The target was the large ribosomal subunit protein uL18 from Thermococcus gammatolerans. Its binding site combined a loop-rich patch with a neighboring helical surface, and the binder was an 89-residue minibinder that lay across both.

Target sequence: MARGPRYRVPFRRRREGKTNYHKRLKLLKSKKPRLVVRKSLNHHIAQIIVYNPKGDRTIVSAHTRELIRDFGWKGHTGNTPSAYLLGLLIGYKAKKAGIEEAILDIGLHPPTRGSSVFAVLKGAVDAGLNVPHSEEIFPEDYRIRGEHVAEYAKALKQEDETLYRKQFGGYLVKGLEPEKLPEHFEEVKAKIIEKFEGARE

Starting binder sequence: GFEEIYASHRRELEEVLDLLEAAVDNGDHAAVDEMQFEFGNLQAQVFEVMADIYLQEGGSRSPHFRRLLALNEKYRARHARLMERARRQ

Predicted starting complex, target first:
Amino acid sequence: MARGPRYRVPFRRRREGKTNYHKRLKLLKSKKPRLVVRKSLNHHIAQIIVYNPKGDRTIVSAHTRELIRDFGWKGHTGNTPSAYLLGLLIGYKAKKAGIEEAILDIGLHPPTRGSSVFAVLKGAVDAGLNVPHSEEIFPEDYRIRGEHVAEYAKALKQEDETLYRKQFGGYLVKGLEPEKLPEHFEEVKAKIIEKFEGARE
Amino acid sequence: GFEEIYASHRRELEEVLDLLEAAVDNGDHAAVDEMQFEFGNLQAQVFEVMADIYLQEGGSRSPHFRRLLALNEKYRARHARLMERARRQ
Repeated sequence: MARGPRYRVPFRRRREGKTNYHKRLKLLKSKKPRLVVRKSLNHHIAQIIVYNPKGDRTIVSAHTRELIRDFGWKGHTGNTPSAYLLGLLIGYKAKKAGIEEAILDIGLHPPTRGSSVFAVLKGAVDAGLNVPHSEEIFPEDYRIRGEHVAEYAKALKQEDETLYRKQFGGYLVKGLEPEKLPEHFEEVKAKIIEKFEGARE
Repeated sequence: GFEEIYASHRRELEEVLDLLEAAVDNGDHAAVDEMQFEFGNLQAQVFEVMADIYLQEGGSRSPHFRRLLALNEKYRARHARLMERARRQ
């Protein structure tokens, strides 16, 4: 049972004249790259996908696990700070690959305002990728930096150190005091920026 | 509101742990690793909501904070039992 690649559509329009011309023109109108953001339950994947007559092509991709492996991220990979950092990463990868603009593609299920999907978008825009958007959809900066988590951690540590250690065990095992999450966020952000802007030589 | 957020987190935690249990029972190591990742990230999302409630609604005296804490502890305990069972396999 042989099948052609289902994710690659064969280029077979040449066997039909006028009707295929109208369909081809429609496809050509949608040439802009897409910034595809996929959210599983607890992590994010971002891709830059470009239409190709033989099927869509992924030009670059980024996964929140790269933040841990390559940039020393010690936070969780399903939160708003990590989503923003992923956005920064995919935006820089896109520009390095010659992609200057994209259209956001989050599928058929539009997220609510302030969703972590829009934190990915904000990071990509901050990296210089031109993506049409409204500023109103972005999470607030203090959430992006993890300041709300740091405030909670500081208050909880004063009130109940046992619960503090229980709640933040994952951070503490990695050597990160959750009170310092915003500083760590800026440190990782700076590493991403340095990798892509500092290595322009 | 809170009741919708609570119900949503409860449903997601239950679903992830059901999938983790099935992966453990089937000996599917890749699925176990994936569901462990999903559980950890869902826990991080619950922490963010708990942080907001703690800071905005009176700290540890907030009934909403207490309910989310109890929910989180319940599913952490279930997770720990699943992982102990997985080690014995």

The binder's second helix ran from the patch around target Asn42, His43, Arg65 and Thr77 to the helical surface around target His148 and Tyr152. Its third helix met target Tyr152, Leu163 and Lys166. All structures and effects on binding described here were computed, not measured in a laboratory. Each variant was made from and compared with the reference, meaning the best design up to that point.

## Variant 1: S60R

Under S60R, the predicted interface became neither stronger nor weaker. Ser60, in a binder loop, had hydrogen-bonded to target Glu159, and arginine formed a salt bridge with the same residue as the pose shifted. Exchanging one polar link for another apparently brought little, and the edit was not kept.

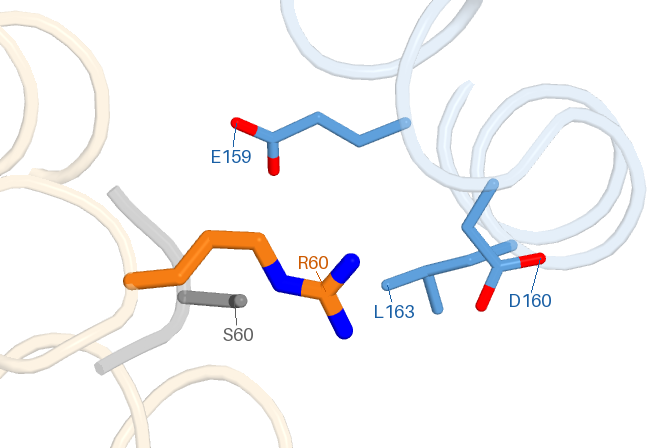
S60R near target Glu159, Asp160 and Leu163, with the old side chain gray, the new one orange and target residues blue. In every panel, a dashed line is a polar contact in that particular model; the text counts only contacts that most of the models share.

## Variant 2: A44H, A51L, L69V

Once A44H, A51L and L69V were introduced, the modelled interaction stayed about the same. Binder His44 hydrogen-bonded to target Thr80, while binder Leu51 reached beyond target Tyr152 to His148 and Val149. Binder Val69 still touched target Leu163. These contacts belonged to a different pose, so they were not simple additions to the old interface. The reference stood.

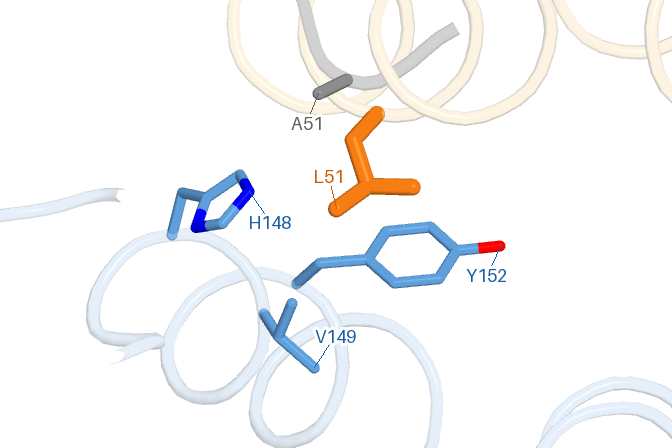
A51L with target His148, Val149 and Tyr152, the old binder overlaid on the new pose.

## Variant 3: N41L

The binder bearing N41L underperformed the reference in prediction and was set aside. Asn41, on the binder's second helix, had hydrogen-bonded to the backbone of target Asn42, Thr77 and Gly78. Leucine instead lay against target Lys39, His44 and Gly78 in a shifted pose. Its side chain cannot form hydrogen bonds, and its branched, nonpolar bulk may have fitted poorly between these loops.

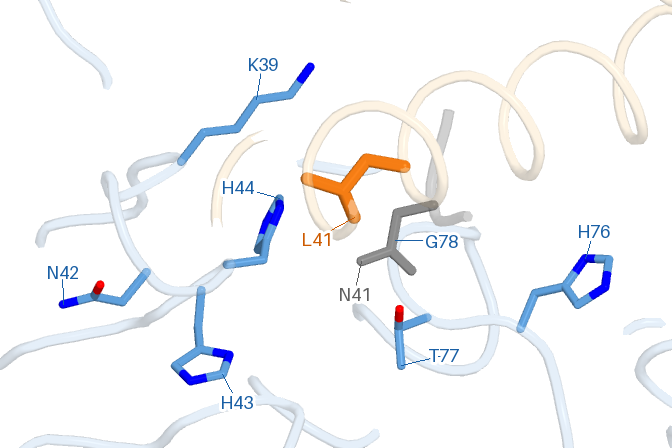
N41L among target Lys39, Asn42, His44, Thr77 and Gly78.

## Variant 4: F65I, L69T, R76E

The computed outcome of F65I, L69T and R76E was a greatly destabilized complex. In the reference, these third-helix positions had met target Tyr152, Leu163 and the backbone of Lys166, respectively. The variant could not be placed reliably, so its contacts were unknown. Reduced hydrophobic packing and an acid near the binder's own Glu73 were possible costs. None of the edits was kept.

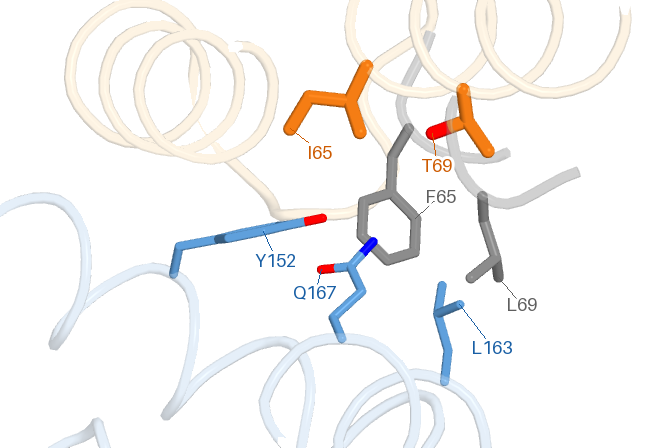
F65I and L69T with target Tyr152, Leu163 and Gln167.

## Variant 5: E48N, Y54V, E73W

Under E48N, Y54V and E73W, the predicted interface became far weaker, and the reference stayed. Binder Glu48 had rested against target His148, binder Tyr54 had covered target Tyr152, Ala155 and Leu156 while hydrogen-bonding to Glu159, and binder Glu73 had paired with target Lys166. No dependable pose emerged, and the loss could not be assigned to any single edit.

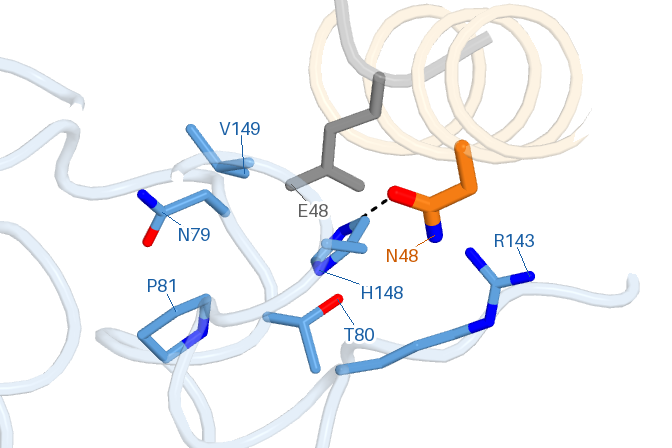
E48N near target Asn79, Thr80, Arg143 and His148.

## Variant 6: F37E

Once F37E was introduced, the modelled interaction weakened. Phe37, on the binder's second helix, had nestled against target His43, Arg65 and Thr77. Glutamate made only a salt bridge with target Arg65, and the pose shifted. A charge pair apparently could not replace the ring's broad packing, and phenylalanine was retained.

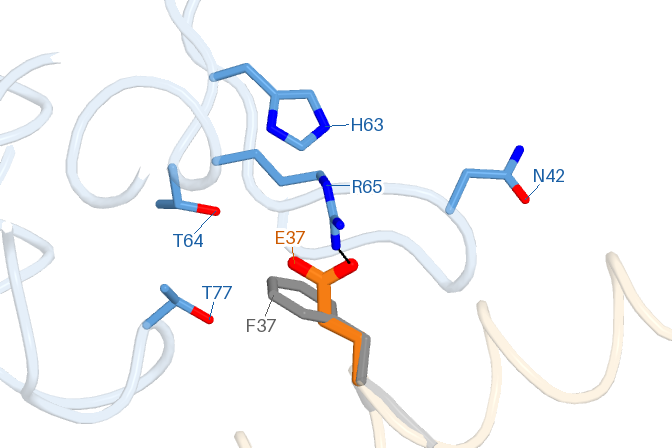
F37E near target His63, Arg65 and Thr77, the old binder overlaid on the new pose.

## Variant 7: M50F, F65Y, E73D

The binder bearing M50F, F65Y and E73D was predicted to outperform the reference by a wide margin. Binder Met50 had only grazed target Tyr152, whereas phenylalanine packed against it. From the third helix, binder Tyr65 kept its ring contact with that same tyrosine and added a hydrogen bond. Binder Asp73 preserved the salt bridge to target Lys166, and binder Asp33 gained one to target Arg65.

Fuller enclosure of target Tyr152 was a plausible explanation, although no edit was tested alone. All three were carried into the new reference.

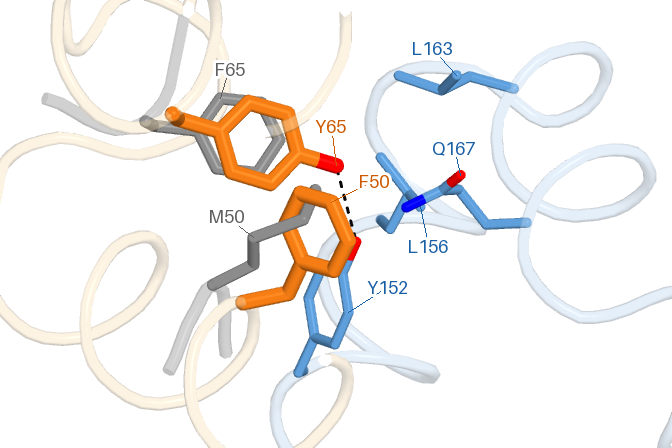
F65Y and M50F with target Tyr152, Leu156, Leu163 and Gln167.

## Variant 8: D33E, E34S, F50I

The predicted outcome of D33E, E34S and F50I was a much less stable complex. Binder Asp33 and Glu34 had both formed salt bridges with target Arg65, and neither replacement did so in the shifted pose. Binder Phe37 also lost target Arg65 and Thr77, while binder Ile50 still reached target Tyr152. Disruption around the arginine may have mattered, as may the loss of a ring at binder position 50. The edits were dropped.

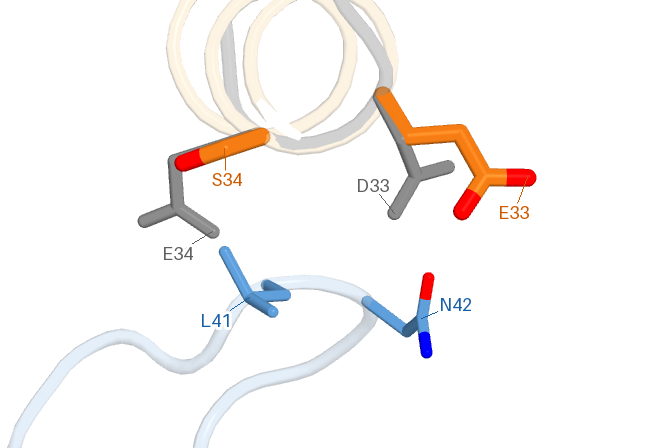
E34S and D33E beside target Leu41 and Asn42, the old binder overlaid on the new pose.

## Variant 9: E34W, F37W, E38L

Under E34W, F37W and E38L, the computed interface became far weaker. Binder Trp34 and Leu38 both touched target Asn42, but the salt bridges to target Arg65 disappeared. Binder Trp37 kept target His43 and Arg65 and added His44, while losing His63 and Thr77. This largely polar patch seemed poorly suited to bulky hydrophobic groups in place of acids. The reference was unchanged.

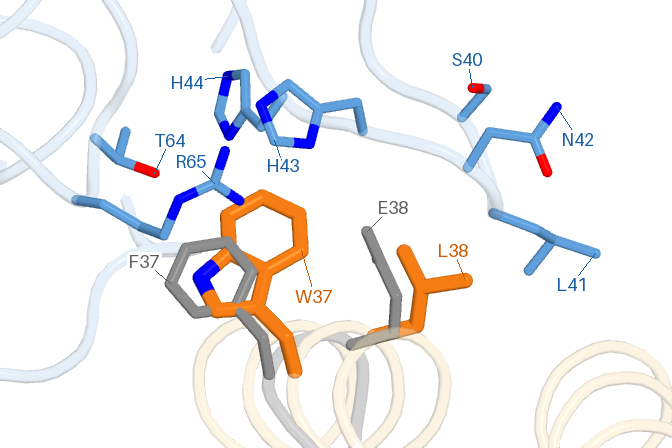
F37W and E38L near target Leu41, Asn42, His43, His44 and Arg65.

## Variant 10: F37Q, Q45N, S60K

Once F37Q, Q45N and S60K were introduced, the predicted interaction weakened. Binder Gln37 held no stable contact with the target. Binder Asn45 preserved the hydrogen bonds to target Asn42 and Gly78, and binder Lys60 traded a hydrogen bond to target Glu159 for a salt bridge to Asp160. The missing ring was the likeliest cost, in line with F37E. Nothing was carried forward.

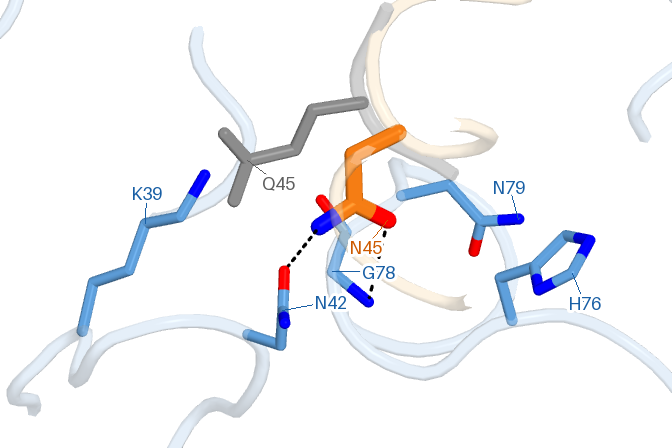
Q45N near target Asn42, Gly78 and Asn79.

## Variant 11: F47Y, E48L, L55Y

The binder bearing F47Y, E48L and L55Y fell far below the reference in prediction and was discarded. Binder Glu48 had hydrogen-bonded to target Thr80 and His148 and paired with Arg143, a network that leucine cannot supply. Binder Phe47 had touched target Gln167 and Phe168, and binder Leu55 had touched target Glu151. Losing the acid was a plausible cause, but without a reliable pose, neither new tyrosine could be ruled out.

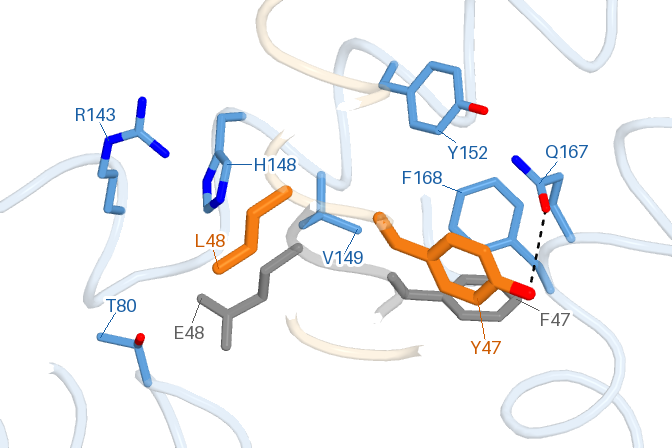
E48L and F47Y with target Thr80, Arg143, His148, Gln167 and Phe168.

## Variant 12: E38Y, L42Q, F47I

The modelled outcome of E38Y, L42Q and F47I was a complex of about the same stability. Binder Ile47 kept target Gln167 and Phe168 and also reached Val149 and Tyr152. Binder position 38 moved its packing from target Leu41 to Asn42, and binder Gln42 found no lasting partner. Gains may have offset losses, which included the contact of binder Phe37 with target Thr77. The reference stood.

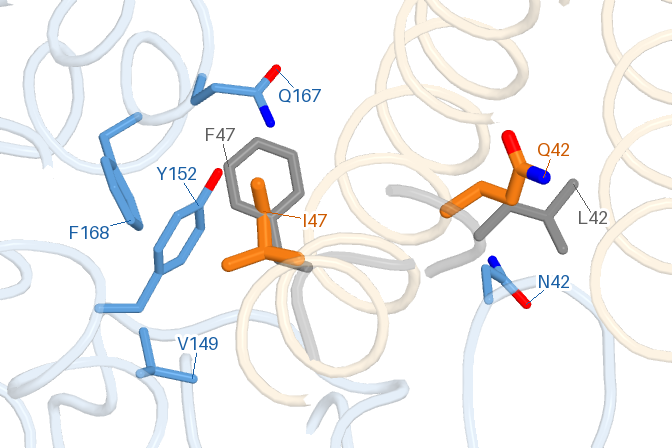
F47I and L42Q with target Asn42, Val149, Tyr152, Gln167 and Phe168.

## Variant 13: F37E, Y54L, Y65V

Under F37E, Y54L and Y65V, the predicted interface became much weaker. Binder Glu37 made no consistent contact in the shifted pose. Binder Leu54 and Val65 only brushed target Tyr152, giving up the tyrosines' packing and hydrogen bonds. Removing rings from both ends of the interface probably compounded the damage, and the edits were not kept.

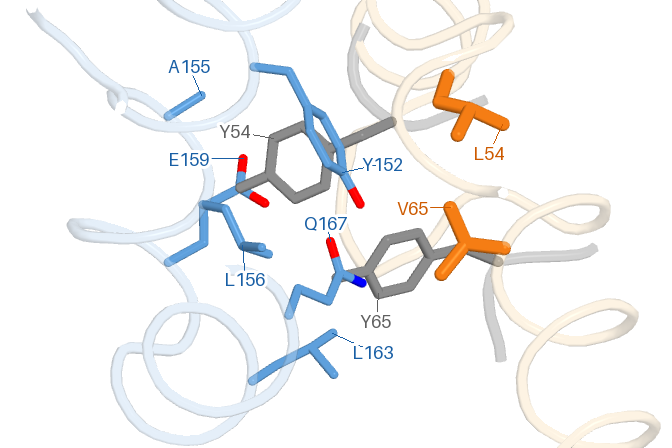
Y54L and Y65V near target Tyr152, Ala155, Leu156 and Glu159.

## Variant 14: E15L

Once E15L was introduced, the computed interaction persisted essentially unaltered. Glu15, on the binder's first helix, had scarcely reached target Leu41, whereas leucine settled against it. The hydrophobic pairing was chemically reasonable but perhaps too peripheral to matter. The reference kept its glutamate.

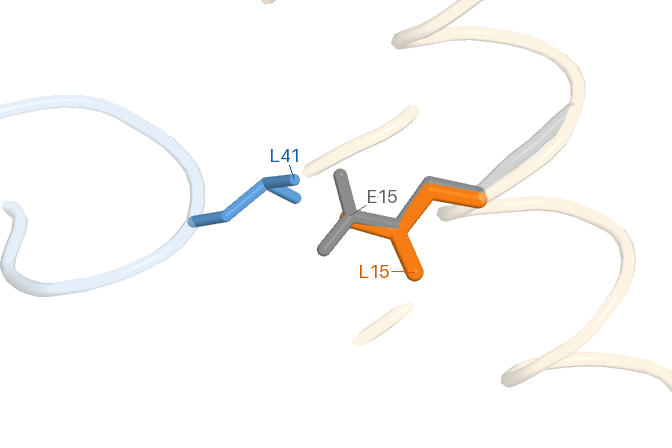
E15L beside target Leu41.

## Variant 15: F47M

The binder bearing F47M slightly outperformed the reference in prediction. Methionine met target Gln167 and Phe168 from the second helix, as phenylalanine had, while contacts elsewhere were both gained and lost. A flexible hydrophobic chain may have fitted a little more easily, but the contacts did not clearly explain the small gain. This variant became the reference.

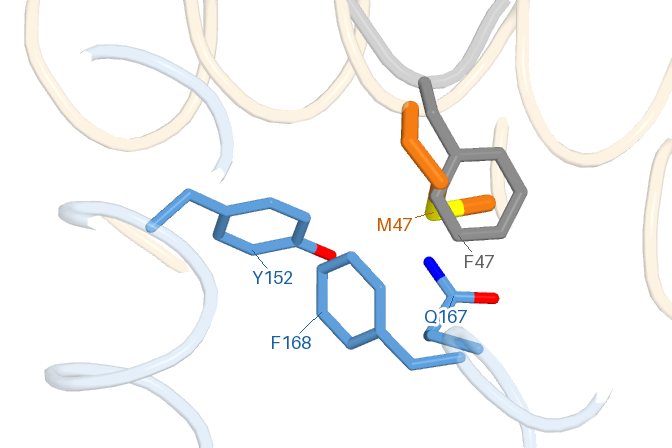
F47M with target Tyr152, Gln167 and Phe168.

## Variant 16: E12K, N41A, R76K

The predicted outcome of E12K, N41A and R76K was a more stable complex, and all three edits were carried forward. Binder Ala41 still touched target Asn42 but gave up the hydrogen bonds to target His76 and Thr77. Those bonds were thus dispensable here, suggesting that bulk had been leucine's problem in N41L.

Binder Arg76 had hydrogen-bonded to target Gln167 but sat close to the like-charged Lys166, and its lysine replacement hardly reached either. That may have eased repulsion, although binder Lys12 brought a new positive charge near target Lys39. No single edit could be credited.

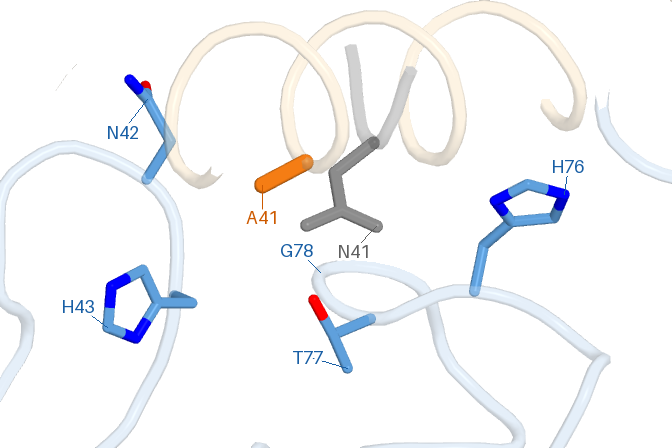
N41A among target Asn42, His43, His76, Thr77 and Gly78.

## Variant 17: F37E

Under F37E, now made in the updated reference, the modelled interface became weaker. Glutamate formed a salt bridge with target Arg65 and a backbone hydrogen bond with target His43, but lost the ring's packing against target His43, His63 and Thr77. Binder Asp33 and Glu34 also lost their bridges to that arginine, so the new acid seemed merely to displace its neighbors. The edit was not kept.

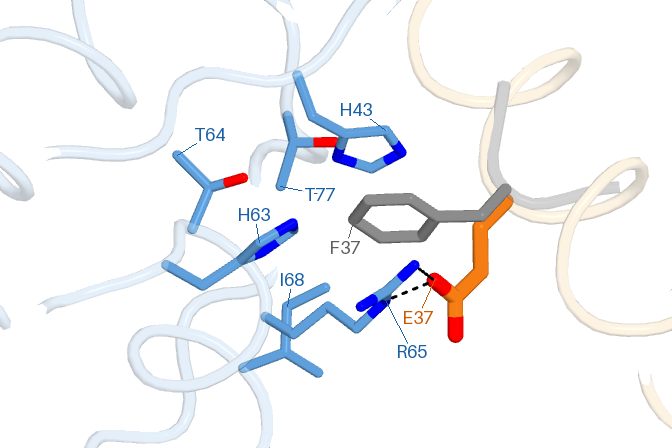
F37E with target His43, His63, Arg65 and Thr77.

## The best design

Variant 16 was the best overall and was predicted to bind far better than the start. It carried E12K, N41A, F47M, M50F, F65Y, E73D and R76K.

Final binder sequence: GFEEIYASHRRKLEEVLDLLEAAVDNGDHAAVDEMQFEFGALQAQVMEVFADIYLQEGGSRSPHYRRLLALNDKYKARHARLMERARRQ

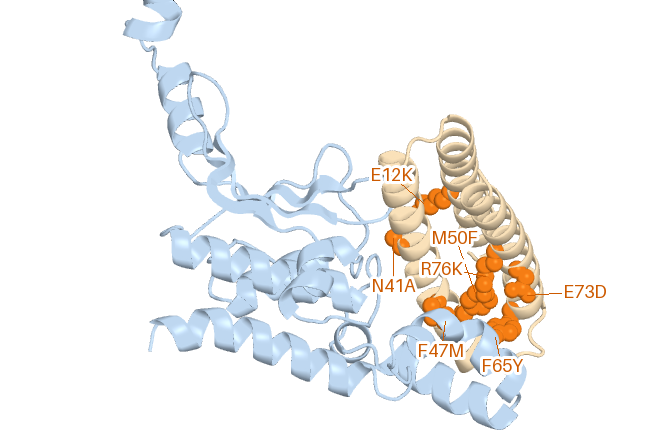
The whole final complex, with the target pale blue, the binder pale orange and side chains that differ from the start as orange spheres.

## What the target wanted

On the helical surface, the predictions favored aromatic side chains around target Tyr152: binder Phe50, Tyr54 and Tyr65, with the tyrosines also supplying hydrogen bonds. Binder position 47 suited a hydrophobic residue, with methionine slightly ahead of phenylalanine. At the loop-rich patch, they favored phenylalanine at binder position 37 and a compact residue at 41, although alanine was tested only alongside other edits.

The favored designs also set acids against the target's basic residues: binder Asp33 and Glu34 at target Arg65, binder Glu48 and Asp52 at target Arg143, and binder Asp73 at target Lys166.

The predictions argued against a polar or acidic replacement for binder Phe37 and against leucine at binder position 41. Combined edits also counted against crowding the loop-rich patch with tryptophans, removing the binder's acids at 34 or 48, and replacing its rings at 50, 54 or 65 with branched aliphatic chains. Extra contacts from binder positions 15 and 60 brought no clear predicted benefit.